The starting design was an 85-residue helical minibinder, modelled against a DNA-binding MarR family transcriptional regulator from Burkholderiaceae.

Target sequence: MTGKYNIAELFTYRLHVLKKQTDRTMGDAFEAALSLSLTEARLLLSVGAFGSLSVSDLGRVSNLDRSQASRATDVLERKGLLVKTSNEADARGVLVALTAQGRSTCRRAAAISKATNDAILATLSEHEREVLASVLAKLVESGEAGE

Starting binder sequence: SAARAYRVYLKLKEELIERAGKHADLDSIGEVLRESPDFQEMLREAADDDDAGDSSAAGLLWAIFEGLLDTVVSLQEEAEAEEAQ

This is the structural model for those sequences.
Amino acid sequence: MTGKYNIAELFTYRLHVLKKQTDRTMGDAFEAALSLSLTEARLLLSVGAFGSLSVSDLGRVSNLDRSQASRATDVLERKGLLVKTSNEADARGVLVALTAQGRSTCRRAAAISKATNDAILATLSEHEREVLASVLAKLVESGEAGE
Amino acid sequence: SAARAYRVYLKLKEELIERAGKHADLDSIGEVLRESPDFQEMLREAADDDDAGDSSAAGLLWAIFEGLLDTVVSLQEEAEAEEAQ
Repeated sequence: MTGKYNIAELFTYRLHVLKKQTDRTMGDAFEAALSLSLTEARLLLSVGAFGSLSVSDLGRVSNLDRSQASRATDVLERKGLLVKTSNEADARGVLVALTAQGRSTCRRAAAISKATNDAILATLSEHEREVLASVLAKLVESGEAGE
Repeated sequence: SAARAYRVYLKLKEELIERAGKHADLDSIGEVLRESPDFQEMLREAADDDDAGDSSAAGLLWAIFEGLLDTVVSLQEEAEAEEAQ
């Protein structure tokens, strides 16, 4: 069969497409179940795990820029999922913390995140998942060596 | 780097399981992350880079967090399944 797929062709493009597709799948799941965008759900989860943090620190942990983190915080506050408090020990920032409703929503978001990751991989056979893990590990280690 | 992030994740996953086991929750993640010198160093490095959201440093922090999140959910599901037996 002369038409065999050459993995090197369009490899980086395909990684880009896959990342965009999986982000969309995750965002759609959060939107459908919780009425939250991907960025809003990520911020909520970070607050849930870290407790009280400044908006800037939440952005860093959540892989959100400052503008995204600020907007997500405002949305979550309006939805009653978190509150802003002043940081008496540090005048530079405002701290955020989850409400009781926020903690409940955050637990649901965690379950949705895992279920969605599992669903993305569910189309692969057990063997395909093993091979994928092996080759991804090799590529990561190869890039590490080049640093 | 991605390899460093993976090694940090594996160490934290083991600490999370040992510390909390079937009682793991989001607070357990926060505890192991706050107590990890390696994670805290990575957080400082991300702050120094001041990258816009999609940086490799911030993305690696999120990947570690997401891996621990999946671990907690798995442990909770296992605990719930055991109670149903």

None of these binders was made or assayed; all structures and binding effects were computed.

The binder's fourth helix supplied much of the interface. Its Trp62 lay against target Arg42 and Ser62, while Phe65, Leu69 and Val73 covered a largely nonpolar surface including target Leu45, Ala49, Ala110 and Ala111. Its acidic side chains reached target Lys114 and Asn117. Helix 2 rested around target Gly48, Ala49 and Phe50, and helix 3 touched target Phe50 and Arg60. This design was the first baseline.

## Variant 1: positions 26 and 47

Mutating leucine 26 to histidine and alanine 47 to tyrosine gave much lower predicted affinity. Binder Leu26 had rested on target Gly48 and Cys106, and binder Ala47 on target Arg60. The variant could not be placed reliably, so added polarity at one site and added bulk at the other both remained possible causes.

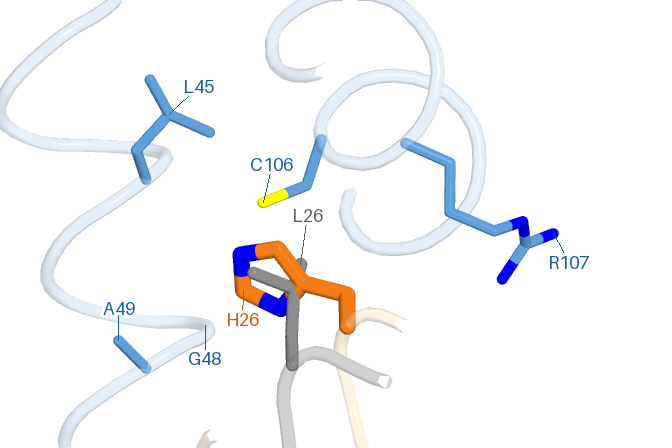
Leucine 26 to histidine near target Gly48, Ala49 and Cys106, with the old side chain gray, the new one orange and target residues blue. In every panel, a dashed line is a polar contact in that particular model; some don't hold up in repeat predictions, and the text doesn't count them.

## Variant 2: positions 26 and 70

Leucine 26 to valine, with aspartate 70 to glutamate, was predicted to destabilize the complex greatly. Binder Asp70 had touched target Lys114 and hydrogen-bonded to Asn117. No dependable binding geometry emerged. Both mutations preserved chemical character, suggesting that length or shape mattered at one or both sites.

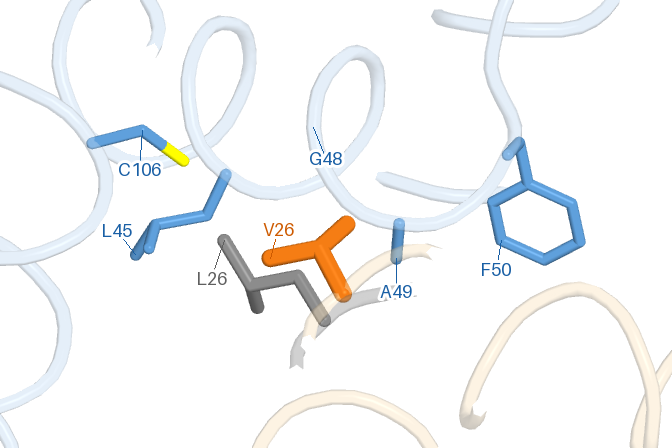
Leucine 26 to valine, overlaid on the baseline pose near target Gly48, Ala49 and Cys106.

## Variant 3: positions 26 and 65

Predicted affinity was far lower with leucine 26 to lysine and phenylalanine 65 to histidine. The binder's Phe65 ring had covered target Leu45, Ser46 and Ala49. Both replacements probably made burial more costly by adding polar groups, though the model was too uncertain to show their contacts.

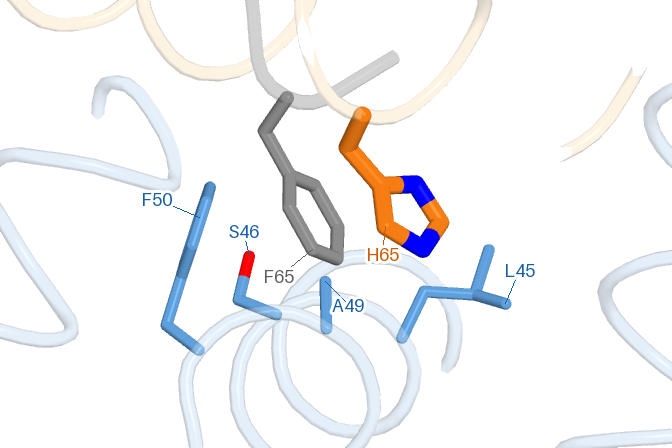
Phenylalanine 65 to histidine beside target Leu45, Ser46, Ala49 and Phe50.

## Variant 4: position 58

Alanine 58 to serine was predicted to stabilize the complex. On helix 4, the alanine had simply touched target Asn63. Serine kept that contact, reached target Arg60 and hydrogen-bonded to its backbone, so a small hydroxyl finding a partner plausibly explained the gain. Elsewhere, binder Asp54 gained a hydrogen bond to target Asn63, and binder Gly30 lost one to target Ala49. This variant became the baseline.

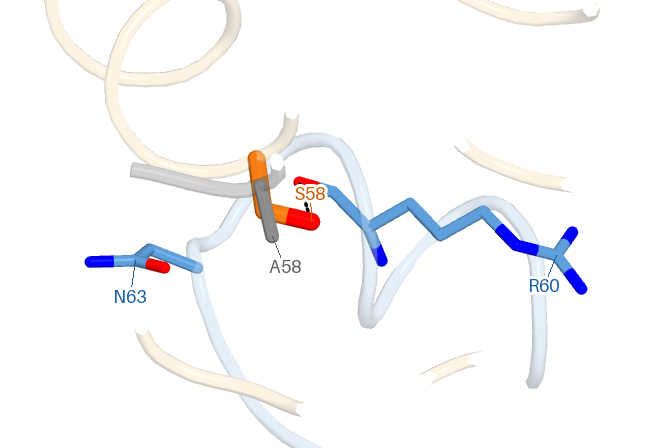
Alanine 58 to serine beside target Arg60 and Asn63.

## Variant 5: positions 58 and 65

Changing serine 58 to valine and phenylalanine 65 to tryptophan lowered predicted affinity sharply. Valine lacked the hydroxyl for the bond to target Arg60, and tryptophan may have been too large for the surface around target Leu45 and Ala49. Without a trustworthy pose, neither explanation could be checked.

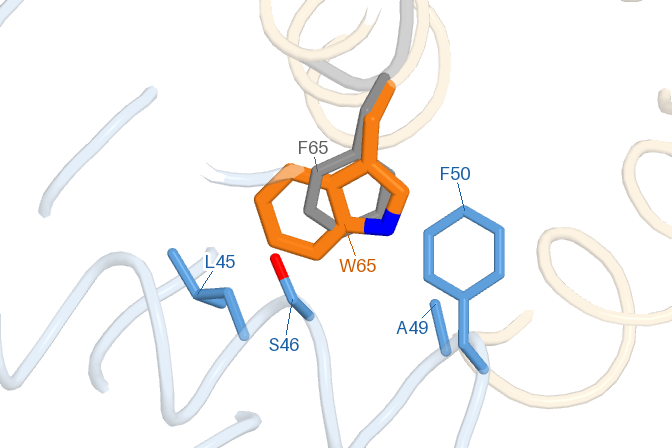
Phenylalanine 65 to tryptophan, overlaid on the baseline pose near target Leu45, Ser46, Ala49 and Phe50.

## Variant 6: positions 51 and 69

Together, aspartate 51 to tyrosine and leucine 69 to tryptophan were predicted to destabilize the complex severely. Binder Asp51 lay in a loop without a consistent partner, whereas Leu69 sat against target Leu45 and Ala110. Crowding at 69 therefore seemed the likelier cause, although the new arrangement was unresolved.

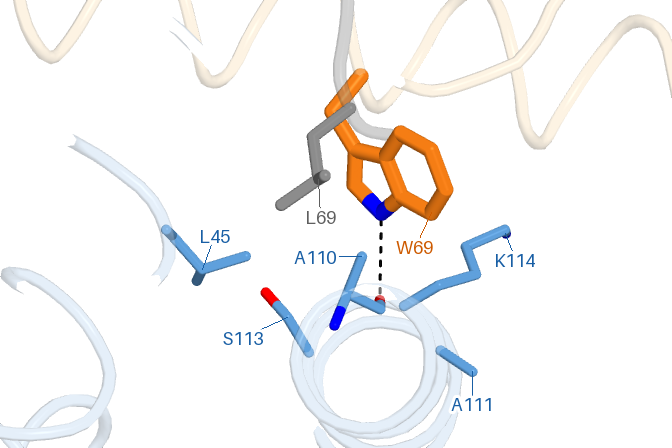
Leucine 69 to tryptophan near target Leu45, Ala110 and Lys114.

## Variant 7: position 62

Tryptophan 62 to tyrosine gave much lower predicted affinity. In the baseline, the indole spanned target Arg42, Val61 and Ser62; with tyrosine, the binder had no convincing placement. This single mutation suggested that aromatic character was insufficient and that the broad double ring mattered.

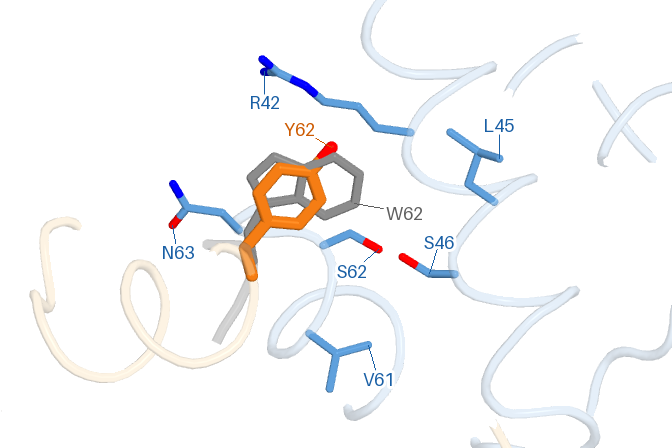
Tryptophan 62 to tyrosine near target Arg42, Val61 and Ser62.

## Variant 8: position 47

A large destabilization was predicted for alanine 47 to leucine. The alanine's methyl group had met target Arg60, while the leucine's contacts could not be established. This part of helix 3 may have approached the target too closely to accommodate more bulk.

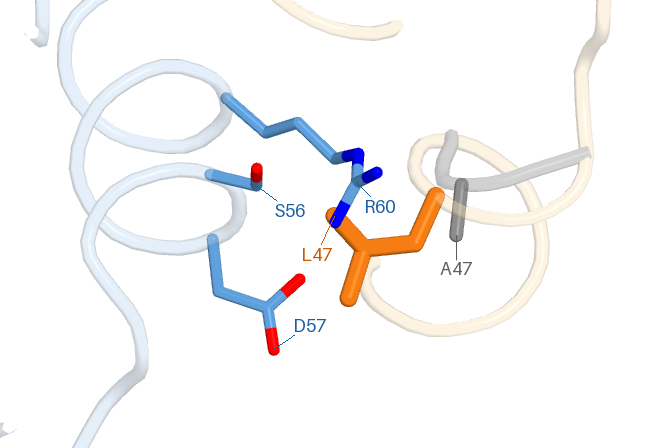
Alanine 47 to leucine, overlaid on the baseline pose near target Ser56, Asp57 and Arg60.

## Variant 9: positions 43 and 57

With leucine 43 to phenylalanine and alanine 57 to isoleucine, predicted affinity was higher. On helix 3, Leu43 had touched target Leu53; the ring instead lay across target Asp57, Arg60 and Val61. Binder position 57, on helix 4, had no persistent target contact before or after.

Among other shifts, binder Ala46 gained contact with target Arg60 as binder Leu61 lost it, and the binder's Gly53 backbone replaced Asp54 in bonding to target Asn63. Broader packing or an adjustment within the binder could have helped. Both mutations entered the baseline.

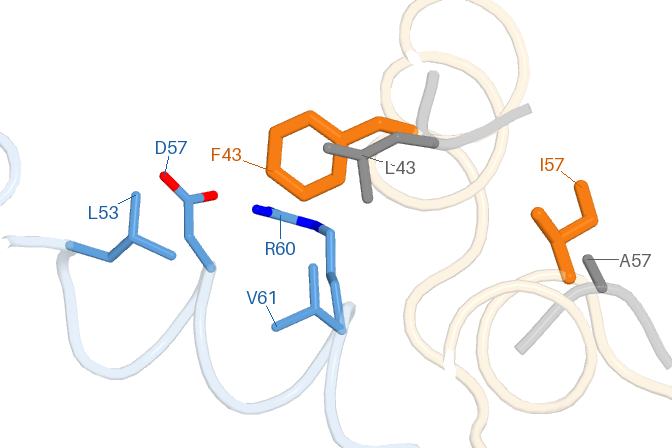
Leucine 43 to phenylalanine and alanine 57 to isoleucine, with target Leu53, Asp57, Arg60 and Val61.

## Variant 10: position 30

Glycine 30 to alanine lowered predicted affinity greatly. In this baseline, the helix 2 glycine again shared a backbone hydrogen bond with target Ala49. Such a close approach may have left no room even for a methyl group, and the variant found no well-defined pose.

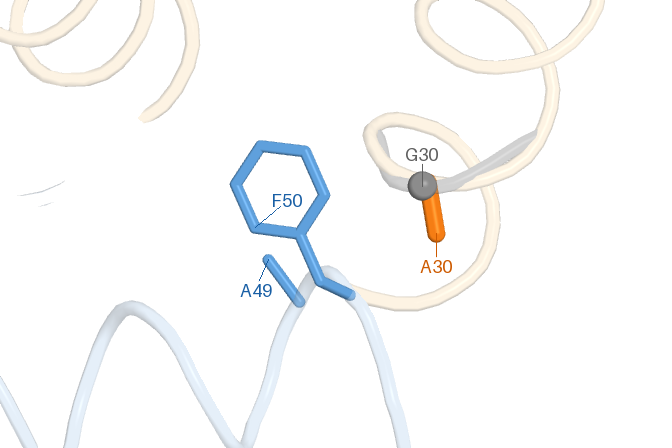
Glycine 30 to alanine, overlaid on the baseline pose beside target Ala49 and Phe50.

## Variant 11: positions 30 and 73

Pairing glycine 30 to isoleucine with valine 73 to leucine was predicted to destabilize the complex strongly. Binder Val73 had fitted against target Ala110, Ala111 and Lys114, but the new contacts were uncertain. Since bulk at 30 could have accounted for the loss, little was learned about position 73.

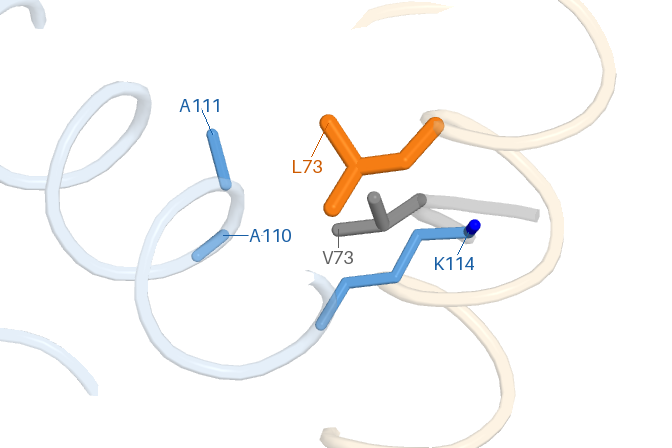
Valine 73 to leucine beside target Ala110, Ala111 and Lys114.

## Variant 12: positions 47 and 54

Predicted affinity was much lower after mutating alanine 47 to tyrosine and aspartate 54 to tyrosine. Binder Tyr47 still touched target Arg60, but loop position 54 lost a salt bridge to target Lys19 and found no steady replacement. Packing also disappeared between binder Ser58 and target Arg60, and between binder Phe65 and target Ser46. The missing charge, displacement by the larger residue at 47, or both may have been responsible.

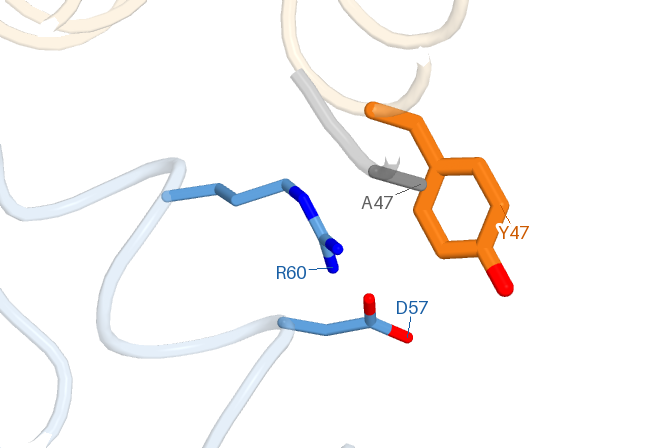
Alanine 47 to tyrosine beside target Asp57 and Arg60.

## Variant 13: positions 2 and 62

Alanine 2 to methionine, with tryptophan 62 to isoleucine, gave far lower predicted affinity. Binder Ala2, on helix 1, had only grazed target Val140, while Trp62 covered target Arg42 and Ser62. The variant's placement was unreliable, but variant 7 made loss of the indole the likelier cause.

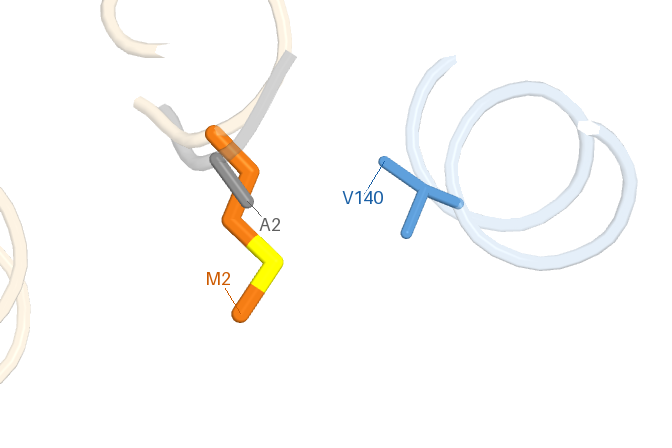
Alanine 2 to methionine, overlaid on the baseline pose near target Val140.

## Variant 14: positions 33 and 59

Leucine 33 to lysine and glycine 59 to asparagine were predicted to destabilize the complex greatly. Binder Leu33 had leaned on target Phe50, and the binder's Gly59 backbone had hydrogen-bonded to target Asn63. Charge beside the ring or crowding near that bond could have hurt; no credible pose was available to distinguish them.

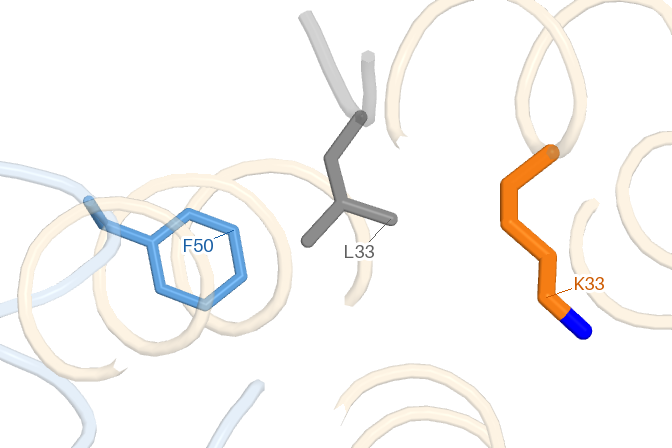
Leucine 33 to lysine, overlaid on the baseline pose beside target Phe50.

## Variant 15: positions 70 and 74

Mutating aspartate 70 to phenylalanine and serine 74 to aspartate gave higher predicted affinity. In the baseline, Asp70 touched only target Lys114, which Ser74 scarcely reached. Now Phe70 lay across target Ser113, Lys114 and Asn117, while Asp74, a helical turn later, formed a salt bridge with that lysine.

Lysine's long hydrocarbon stem and charged tip plausibly suited this pairing of ring and acid, though neither mutation was tried alone. The gain came despite losses that included binder Glu77's salt bridge to the same lysine. Both mutations were carried forward.

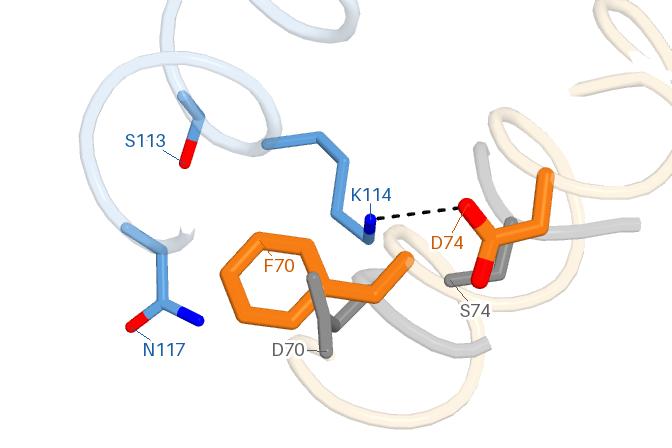
Aspartate 70 to phenylalanine and serine 74 to aspartate, with target Ser113, Lys114 and Asn117.

## Variant 16: positions 62 and 66

Predicted affinity fell steeply with tryptophan 62 to threonine and glutamate 66 to serine. Binder Glu66 had only brushed target Ser113. The new interface could not be defined, but threonine was probably too small to replace the indole against target Arg42 and Ser62.

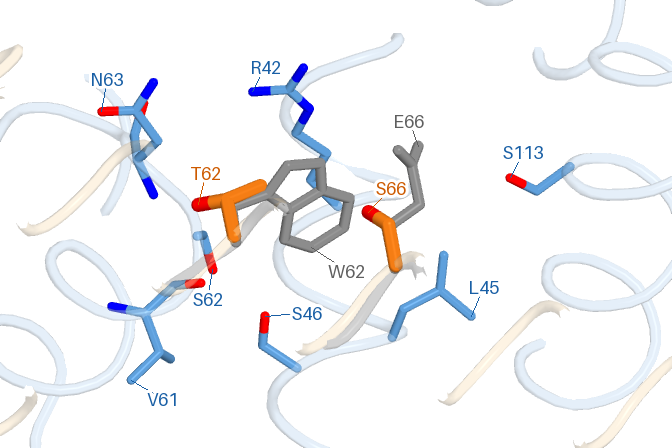
Tryptophan 62 to threonine and glutamate 66 to serine, overlaid on the baseline pose near target Arg42, Ser62 and Ser113.

## Variant 17: position 30

On its own, glycine 30 to isoleucine was predicted to destabilize the complex severely. The glycine had only light contact with target Ala49 in this baseline, yet replacing it left the binder without a clear pose. As with alanine, lack of room for a side chain was the likely reason.

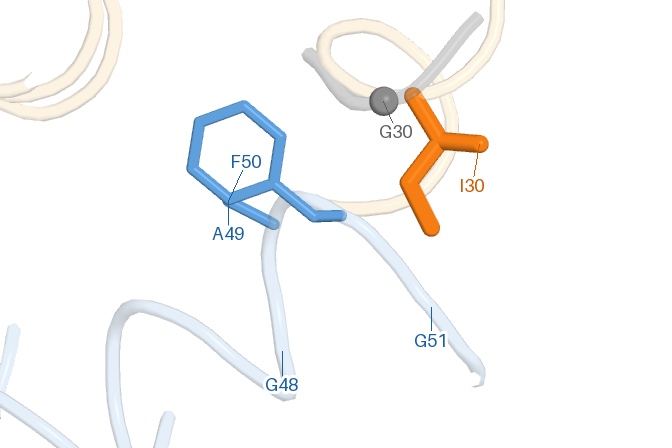
Glycine 30 to isoleucine near target Gly48, Ala49, Phe50 and Gly51.

## Variant 18: positions 58 and 70

Serine 58 to glycine, combined with phenylalanine 70 to asparagine, gave much lower predicted affinity. Binder Gly58 lost the hydrogen bond to target Arg60 and only skimmed that residue and Asn63. Binder Asn70 retained contact with target Lys114 alone. Thinner packing at both sites apparently outweighed a regained hydrogen bond from binder Glu66 to target Asn117.

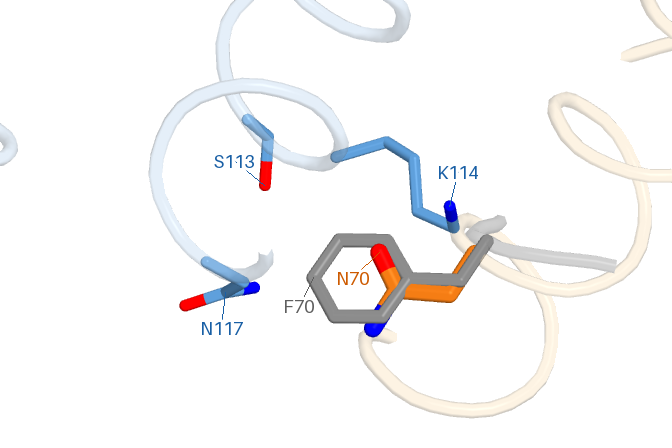
Phenylalanine 70 to asparagine beside target Ser113, Lys114 and Asn117.

## Variant 19: position 43

Phenylalanine 43 to leucine left predicted affinity essentially unchanged. The ring had touched target Asp57 and Val61, whereas leucine met Arg60. Binder Phe39 picked up target Val61, and binder Asp50 formed a salt bridge with target Arg60, perhaps compensating. The ring thus appeared dispensable here, a caution against crediting it alone for variant 9. The baseline kept Phe43.

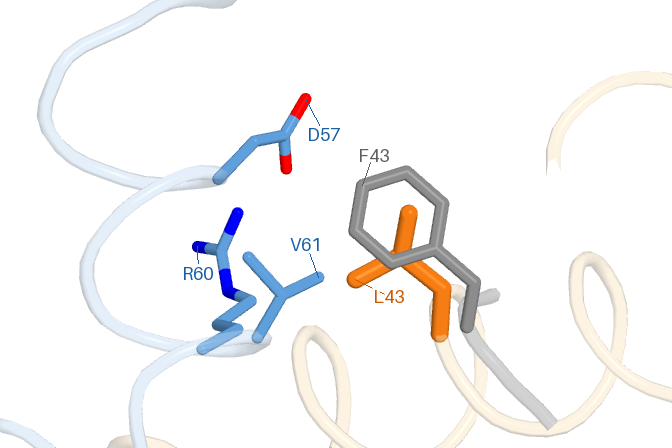
Phenylalanine 43 to leucine beside target Asp57, Arg60 and Val61.

## The final design and the target's preferences

The best design was variant 15, with far higher predicted affinity than the start. It carried the new residues Phe43, Ile57, Ser58, Phe70 and Asp74.

Final binder sequence: SAARAYRVYLKLKEELIERAGKHADLDSIGEVLRESPDFQEMFREAADDDDAGDSSISGLLWAIFEGLLFTVVDLQEEAEAEEAQ

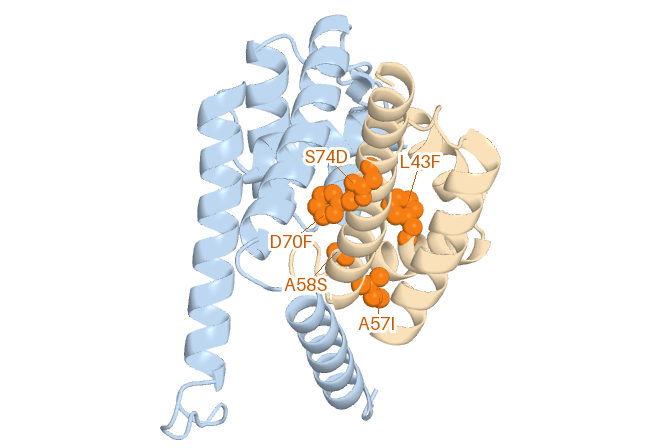
The final complex, with the target pale blue, the binder pale orange and side chains differing from the start as orange spheres.

The predictions favored a binder anchored by helix 4, with tryptophan at 62 against target Arg42 and Ser62, and nonpolar Phe65, Leu69 and Val73 over the surface around target Leu45 and Ala110. They also favored a small hydrogen-bond donor at 58 for the target's Arg60 backbone, and an aromatic at 70 paired with an acid at 74 around target Lys114. Position 43 accepted phenylalanine or leucine, while the role of binder Ile57 remained unexplained.

Where helices 2 and 3 met the target, the predictions favored glycine at 30 and alanine at 47. They also supported keeping leucines at 26 and 33, although that evidence, like that for 65, 69 and 73, came only from paired mutations. The clearest changes to avoid were replacing binder Trp62, enlarging Ala47 and adding a side chain at Gly30.